Fitting a nanobody to a bacterial transposase

The surface this nanobody covers on its target, a bacterial transposase, is built from several beta strands, a short helical stretch and the loops around them, including one near the start of the chain. It mixes aliphatic and aromatic side chains with a few charged ones. All the structures and binding effects described here are computed, and none has been measured.

The target sequence: MLSFTGALKVYAAMEPQDMRKSFNGLAAVVQEHLGGDPYQGALYLFTNKRRNRLKILFWDGTGLWVAAKRLEQGCFSWPQPSRSGQKRLSLTPEALALLTDGVDLKGAKMRPWYERE

The starting nanobody, a VHH of 116 residues: EVKLVESGGGLVQPGGSLRLSCAASGSTSRMILMGWYRQTPGKQRDLVADINIGGNTYYGDSVKGRFTISRDNTKNTVYLQMNSLKPEDTAVYYCYGLSVEANSYWGQGTQVTVSS

Backbone model:
């Protein structure tokens, strides 16, 4: 039986992904491009170039899951990649909730919870 | 619409126990992850424990061995059994859920106070 310690880790991939990728494709992105291990229980968040689709890859101890959401209008307010080539960004639980709740085009004001520096 | 409803918070003496409950109502959506976070004033919200749909659990280091998370999938309910409570466990405890549709939900929070 798997036993985990520490806080839940949540990562957003900075580069857009082809949303036709699913379990193995996204797991490969985590291993090959994000420097992570998709089988350690962290949540990995992905969006497409248009930022109107979200996939979350996560390992539950017996299988990979892909949770998926498509915005019918608007796009996700995805974190901006750094010019230094940052591949992933760690998210707080509050940022995860706000990101996954969906953001409409104009009515959703940017709140400071998006990890302002 | 999904609503997370928390119960079980309160005042308890050091060394005591409490059991928190959180029920997800208003939807048949499956929750791939449910759990508990806590926050003290002026500090960031910390993971206490979570449990995924497969039954695997994660615990924060400060609560491992003292707290036990469980879930009842037929009731869409997550529980947190808190034993050997310490004053540093005093916080607002928030229920969290993530659905298969990638929607996140938070409860309103319940106060747990560990004091003489």
């Amino acid at each position: 039986m798997l036993s985990f310690t520490g806080a839940l880790k949540v990562y957003a991939a900075m580069e857009p992904q082809d949303m036709r990728k699913s379990f193995n494709g996204l797991a490969a992105v985590v291993q090959e491009h994000l420097g992570g291990d998709p089988y350690q229980g962290a949540l990995y968040l992905f969006t497409n170039k248009r930022r109107n689709r979200l996939k979350i890859l996560f390992w539950d101890g017996t299988g990979l899951w892909v949770a998926a959401k498509r915005l019918e209008q608007g796009c996700f307010s995805w974190p901006q990649p750094s010019r230094s080539g940052q591949k992933r960004l760690s998210l707080t639980p509050e940022a995860l909730a706000l990101l996954t709740d969906g953001v409409d085009l104009k009515g959703a004001k940017m709140r400071p919870w998006y990890e302002r520096e | 619409e999904v609503k997370l409803v928390e119960s079980g918070g309160g005042l308890v003496q050091p060394g005591g126990s409490l059991r928190l409950s959180c029920a997800a109502s208003g939807s048949t959506s499956r929750m791939i992850l449910m759990g508990w976070y806590r926050q003290t004033p002026g500090k960031q919200r910390d993971l206490v424990a979570d449990i995924n749909i497969g039954g695997n659990t994660y615990y924060g280091d400060s609560v491992k061995g003292r707290f036990t998370i469980s879930r009842d999938n037929t009731k869409n309910t997550v529980y947190l059994q808190m034993n050997s409570l310490k004053p540093e466990d005093t916080a607002v405890y928030y229920c969290y859920g993530l659905s298969v549709e990638a929607n996140s939900y938070w409860g309103q929070g319940t106060q747990v106070t560990v004091s003489s």

Residues are numbered sequentially along each chain, with no antibody numbering scheme. At the start, the binder's I32 in CDR1 rests on target F58, while I53 in CDR2 and V100 in CDR3 lean on target W65. Further along CDR3, A102 lies against target A67 and K69, and S104 hydrogen bonds to target T100. Each mutant is made from the working design, the best so far, and compared with it. Swaps always refer to the binder.

N56D/S104P is predicted to impair binding severely. N56 in CDR2 only brushes target F4, and S104 supplies the hydrogen bond to target T100. The mutant has no reliable placement on the target. Proline removes a hydroxyl and constrains the CDR3 backbone, while aspartate adds a charge near an aromatic ring, so either could be responsible.

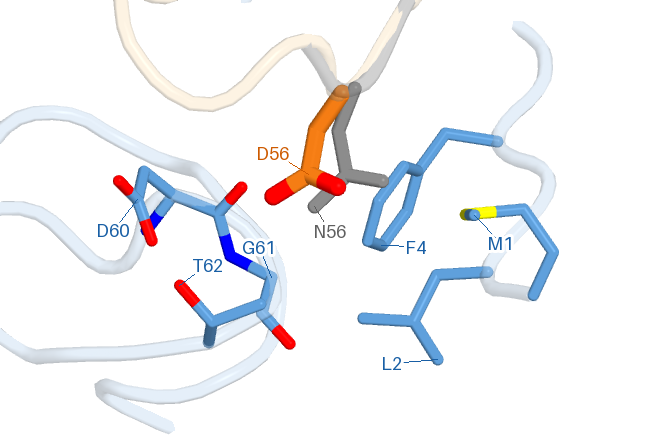
N56D laid onto the earlier pose near target F4 and D60, with the old side chain in gray, the new one in orange and target residues in blue. Here and below, any dashes link polar atoms that lie close in one sampled model; the text follows the consensus of the predictions, so the two can differ.

With E101Y/N103Q, both in CDR3, the modelled interface deteriorates. E101 had grazed target A68 and K69, and N103 had grazed K69. Now the tyrosine lies against target A67 and the glutamine hydrogen bonds to target D101, but the nanobody sits in a different pose. The new contacts apparently do not make up for the rearrangement.

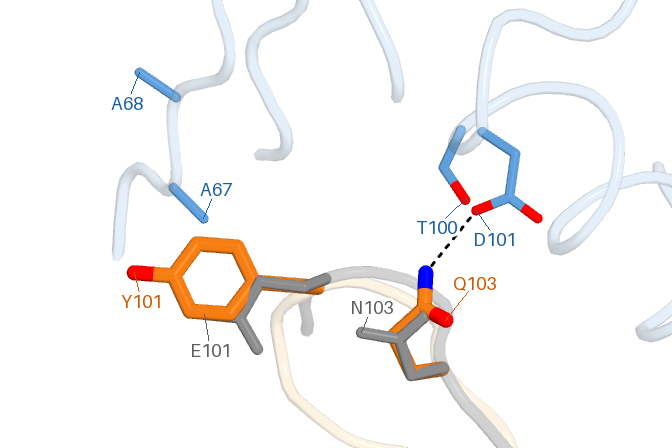
E101Y/N103Q near target A67, A68, T100 and D101, with the old binder laid onto the new pose.

A102Y/S104N brings a large predicted loss of binding. A102 had fitted against target A67 and K69 and S104 had bonded to target T100, whereas the mutant finds no dependable pose. A tyrosine ring may be too big for the alanine's place, though the altered hydrogen bonding group at 104 could also matter.

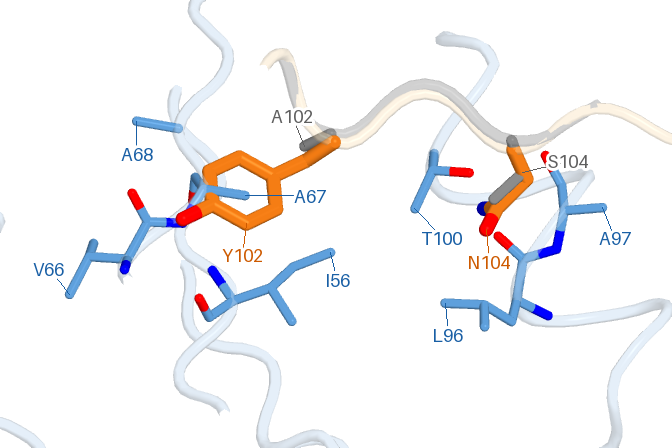
A102Y/S104N laid onto the earlier pose near target I56, A67 and T100.

R30G/G54D makes the modelled interface deteriorate sharply. R30 in CDR1 had only skimmed target W65, G54 in CDR2 had only skimmed target D60, and the mutant cannot be placed with confidence. An aspartate beside D60 would bring like charges together, and moving a glycine from one loop to another may change the shape of both.

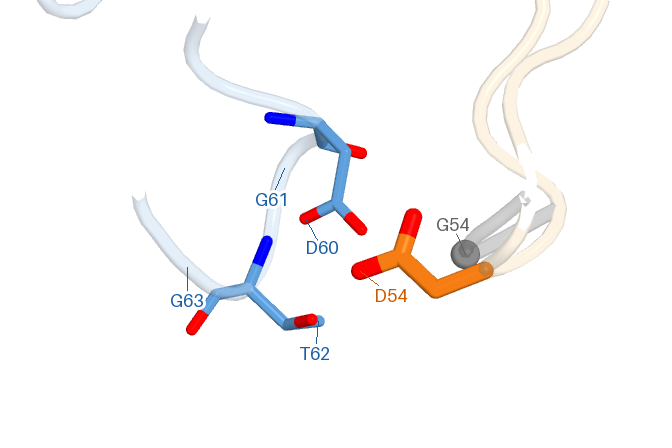
G54D laid onto the earlier pose beside target D60 through G63.

I32Q/D50Y is predicted to impair binding greatly. I32 had rested on target F58, and D50 in CDR2 had made slight contact with target L8. No convincing pose remains. A polar amide is probably a poor partner for the phenylalanine ring, but the bulky tyrosine at 50 is a suspect too.

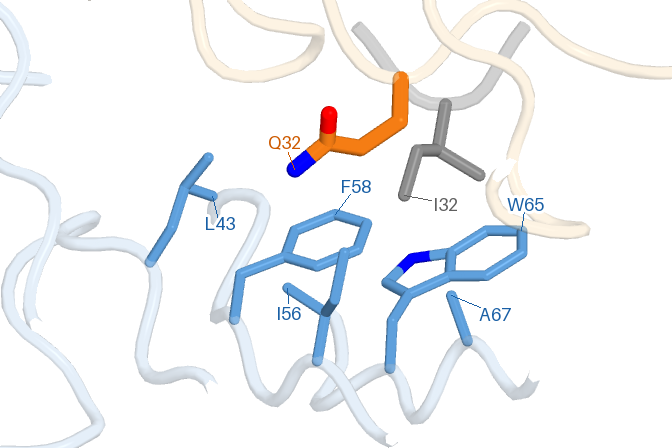
I32Q with target L43, F58 and W65 around it.

E101I, on its own, is predicted to impair binding. The glutamate had only light contact with target A68 and K69, yet with isoleucine the pose becomes uncertain. Both replacements tried here remove a negative charge near that lysine, which may matter, although such faint contacts explain little.

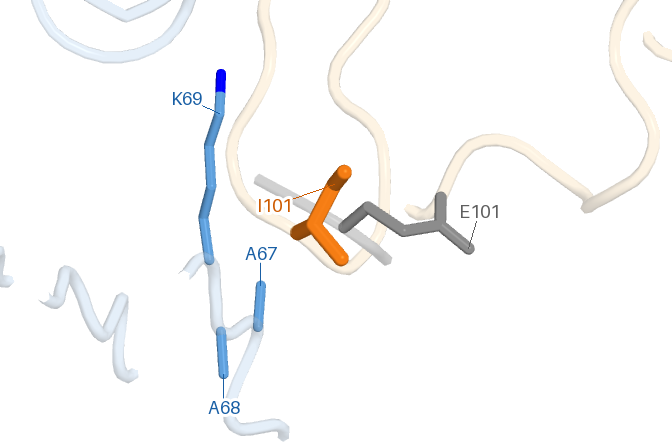
E101I laid onto the earlier pose next to target A67, A68 and K69.

T57N leaves predicted binding about the same. T57 in CDR2 had no consistent contact with the target, while N57 forms a main-chain hydrogen bond with the main chain of target L8. That bond does not use the new side chain and brings no clear benefit here, so the swap is not kept.

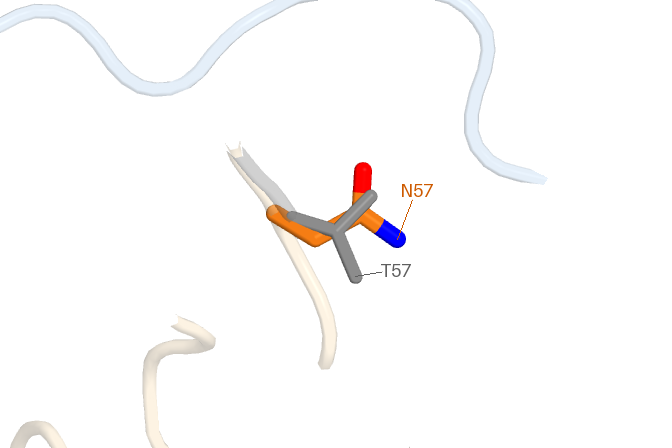
T57N with the old binder laid onto the new pose and no target residue close enough to draw.

Under R30G/I32N, the modelled interface deteriorates badly. These CDR1 swaps remove the arginine grazing target W65 and the isoleucine on target F58, and the nanobody no longer settles in a trustworthy position. Both polar replacements of I32 have now fared poorly, which fits a need for a hydrophobic side chain, but neither was tested alone.

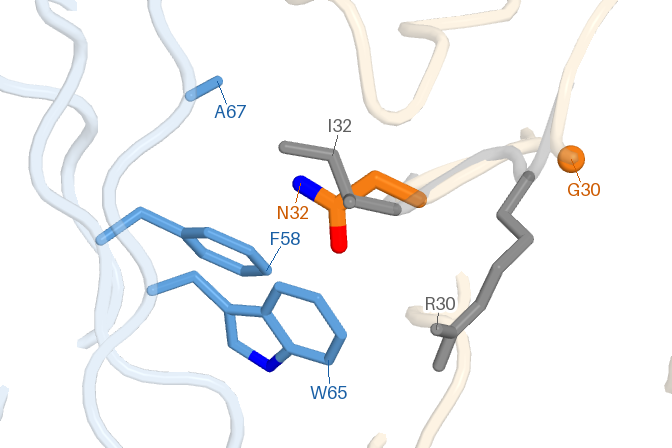
I32N/R30G laid onto the earlier pose near target F58, W65 and A67.

Y58I/A102V is predicted to improve binding greatly. Y58 in CDR2 had no stable contact, whereas I58 nestles against target L8 and P93. V102 keeps the alanine's contacts with target A67 and K69, extends to target L54, I56 and A68, and hydrogen bonds through its backbone to K69. The pose shifts: binder N56 meets target G6, binder W106 bonds to target D101, and S104 loses its bond to target T100.

Compact, branched side chains seem to suit these two hydrophobic patches, with valine perhaps filling space that alanine left empty and tyrosine overfilled. The credit cannot be divided between the swaps, and both enter the working design.

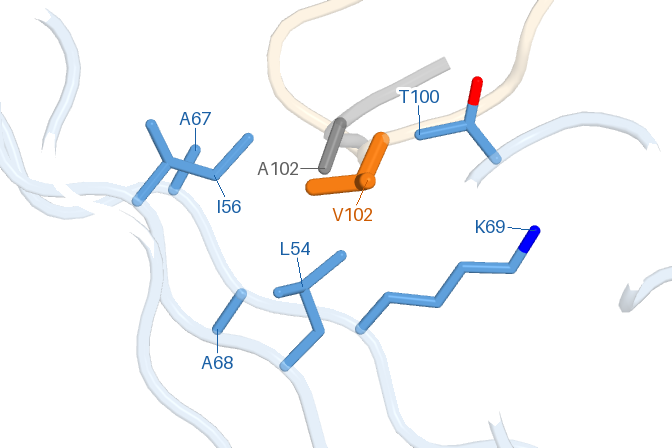
A102V among target L54, I56, A67, A68 and K69.

I53P/L98F causes a steep deterioration of the modelled interface. I53 had lain against target F58 and W65, and proline gives up both rings for target D60. In CDR3, L98 had touched target T100, and phenylalanine also reaches target I56 and L96. Binder L33 and V102 gain contacts too, but hydrogen bonds vanish from binder Y37 to the backbone of target P93, from N103 to target K69 and from S104 to target D101. The extra packing plausibly comes at the expense of the fit elsewhere.

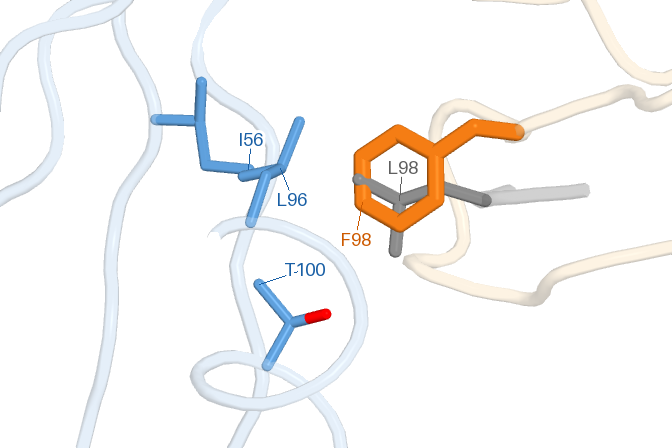
L98F beside target I56, L96 and T100.

With N52T, the modelled interface improves. N52 in CDR2 had touched target L8 and hydrogen bonded to the backbone of target G41. Threonine keeps the L8 contact and gives up that bond, while binder V100 gains a main-chain hydrogen bond with target A68. A small, branched side chain may sit more comfortably beside the leucine and let CDR3 settle against the strand. The working design takes on T52.

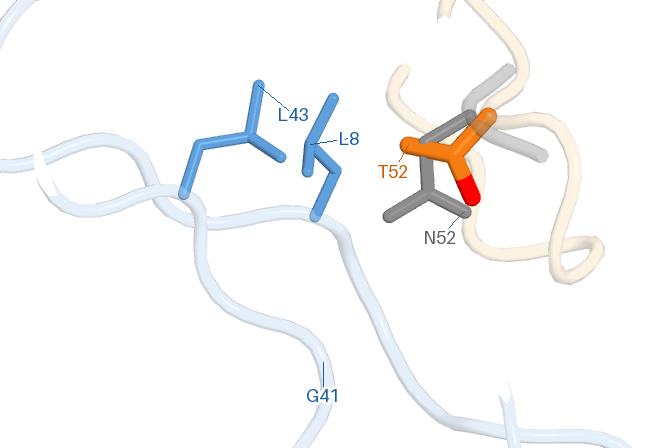
N52T near target L8, G41 and L43.

N56I/T57N is predicted to improve binding. N56 had lain along target T5, G6 and L8, with a hydrogen bond to the G6 backbone. Isoleucine trades that bond for packing against target F4, L8 and G41, while position 57 keeps the main-chain bond to L8 that threonine already makes in this pose. Binder I58 also gains target A7, and S104 settles against target T100. Since T57N was neutral on the starting design, the hydrophobic isoleucine is the likelier cause, though it was not tested alone. Both swaps are carried forward.

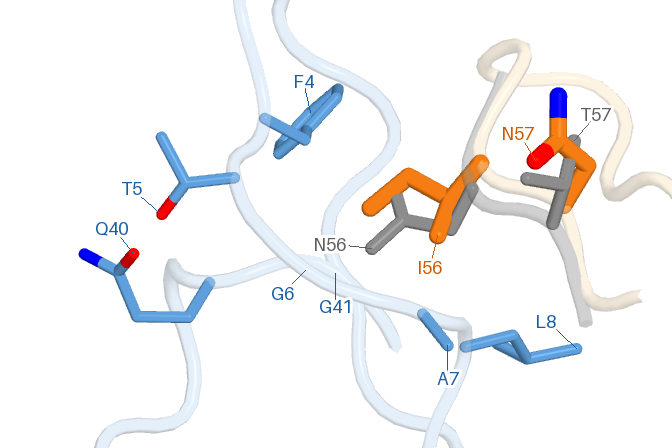
N56I/T57N along target F4 through L8, with Q40 and G41 nearby.

For Y96A/L98G, the prediction is severely impaired binding. Y96 in CDR3 had covered target A97 and hydrogen bonded to target T100, which L98 also touched. With both side chains cut back, no credible pose is found, probably because the binder loses much of its hold on the target's helix.

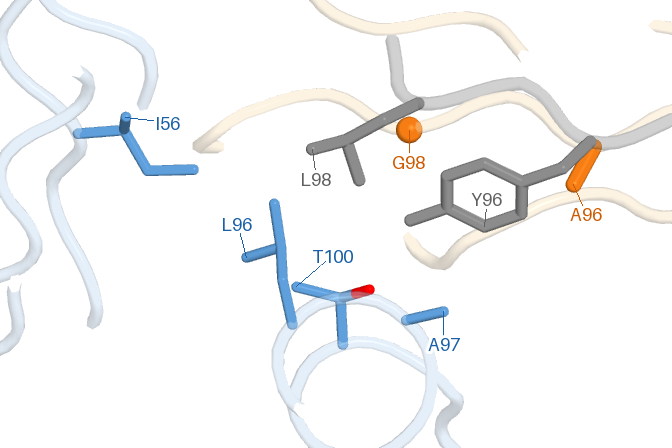
Y96A/L98G laid onto the earlier pose facing target L96, A97 and T100.

The modelled interface deteriorates with L33I/I53G. L33 in CDR1 had brushed target L8 and L96, and isoleucine meets target L43 instead. Glycine at 53 abandons target F58 and W65. Binder R30 gains a salt bridge to target D60 and I32 reaches L43, but I32 leaves W65, V100 leaves target A67, and Y96 loses its bond to target T100. As with proline at 53, uncovering the aromatic pair is a likely cost.

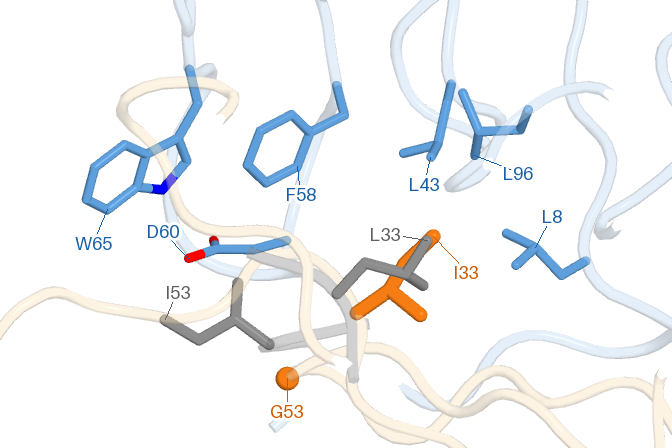
L33I/I53G with target L8, L43, F58 and W65.

I58R/L98W is expected to impair binding heavily. I58 had fitted among target A7, L8 and P93, and L98 against target T100, but the mutant has no well-defined pose. Arginine brings a long, charged side chain to a nonpolar patch, and tryptophan may crowd the helix.

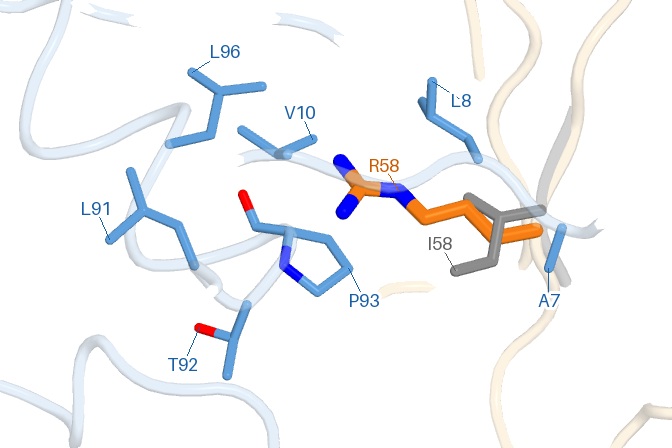
I58R near target A7, L8, P93 and L96.

L98D alone is enough for a large predicted impairment of binding. The leucine's contact with target T100 goes, and so does any reliable pose. Burying a carboxylate here is probably costly. Together with the mutants carrying glycine, phenylalanine and tryptophan, each alongside another swap, this suggests that position 98 needs a medium-sized nonpolar side chain.

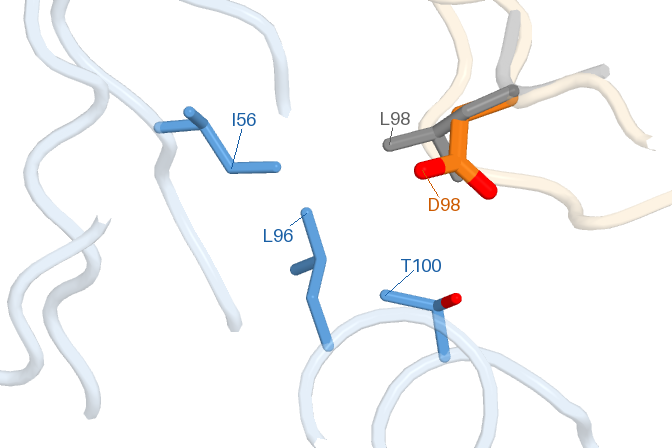
L98D laid onto the earlier pose near target I56, L96 and T100.

N103Q has essentially no effect on the modelled interface. Both amides hydrogen bond to target K69, although binder S104 slips off target T100. The position seems to tolerate the extra length, which hints that tyrosine was the trouble in E101Y/N103Q, albeit in an earlier pose. The working design keeps N103.

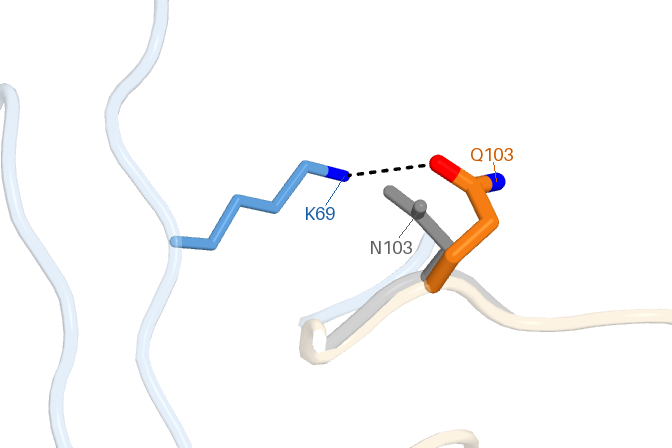
N103Q next to target K69.

R30G/I58T is predicted to impair binding substantially. R30, which by now rests on target W65, loses that contact as glycine. T58 hydrogen bonds to the backbone of target L8 but gives up the isoleucine's packing with target A7, L8 and P93. Binder L47 loses its backbone bond to target E94, and V100 leaves target A67. S104 gains a bond to target T100 and binder D46 moves away from the like charge of E94, but neither seems to make up for the lost packing.

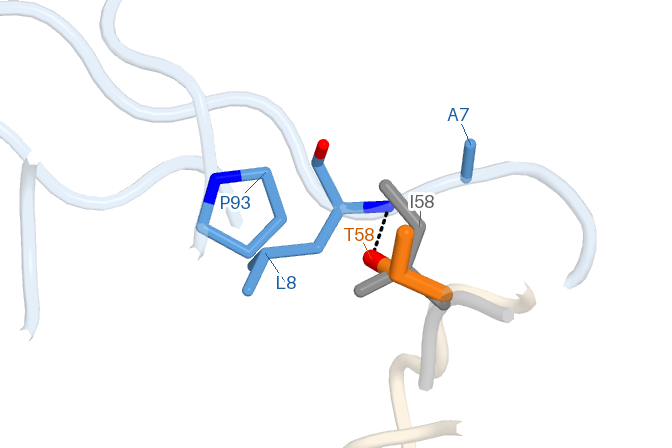
I58T beside target A7, L8 and P93.

With R30Y/N57L, predicted binding is about unchanged. Tyrosine lies on target W65 as arginine did, and leucine preserves the main-chain bond to target L8. Binder V102 gains contact with target T100 while S104 loses it. Position 30 may simply need enough side chain to cover the tryptophan, and position 57 appears to work through its backbone. Neither swap is kept.

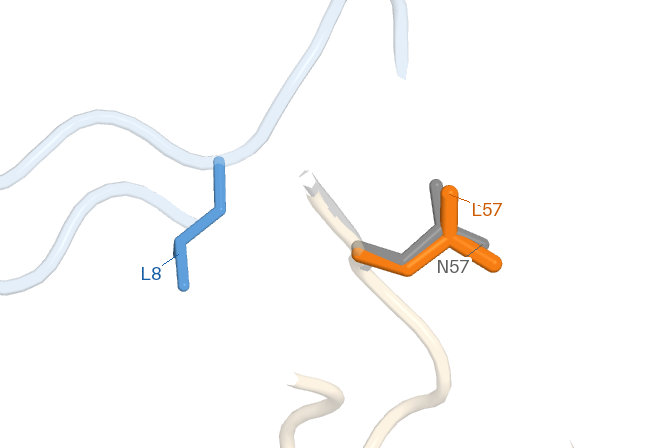
N57L alongside target L8.

The best design overall carries N52T/N56I/T57N/Y58I/A102V. Its modelled interface is confidently placed and greatly improved over the start.

The final sequence: EVKLVESGGGLVQPGGSLRLSCAASGSTSRMILMGWYRQTPGKQRDLVADITIGGINIYGDSVKGRFTISRDNTKNTVYLQMNSLKPEDTAVYYCYGLSVEVNSYWGQGTQVTVSS

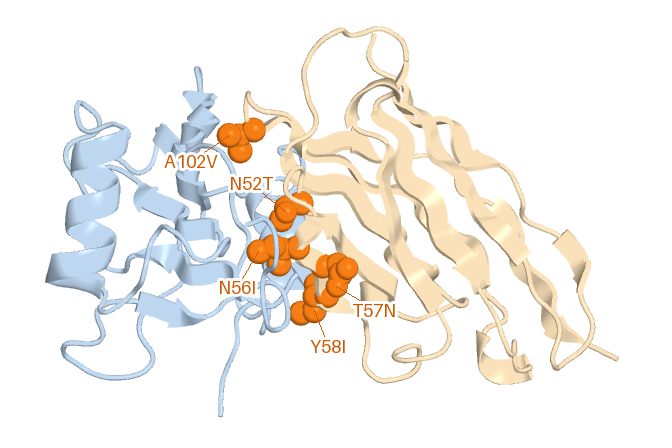
The whole final complex, with the target in pale blue, the binder in pale orange and the side chains that differ from the start as orange spheres.

The predictions favor a binder that covers this target's hydrophobic patches with compact, mostly branched side chains. In CDR2, that means T52, I56 and I58 around target L8, with the isoleucines reaching out to target F4 and P93. In CDR3, it means V102 against target L54, I56 and A67, and L98 against target T100. The target's aromatic pair, F58 and W65, is best kept covered by binder I32 and I53, with V100 and a sizeable residue at 30 also on W65.

Hydrogen bonds complete the fit in the models. The binder's main chain bonds to target L8, A68 and K69, an amide at 103 meets K69, and binder Y37 and Y96 hold the helix at target P93 and T100. Positions 57 and 103 allow some variation. The predictions disfavor aspartate at 98 and isoleucine at 101 and, less certainly because those swaps came in pairs, polar residues at 32 or 58, large rings at 98 or 102, and glycine at 30, 53 or 98.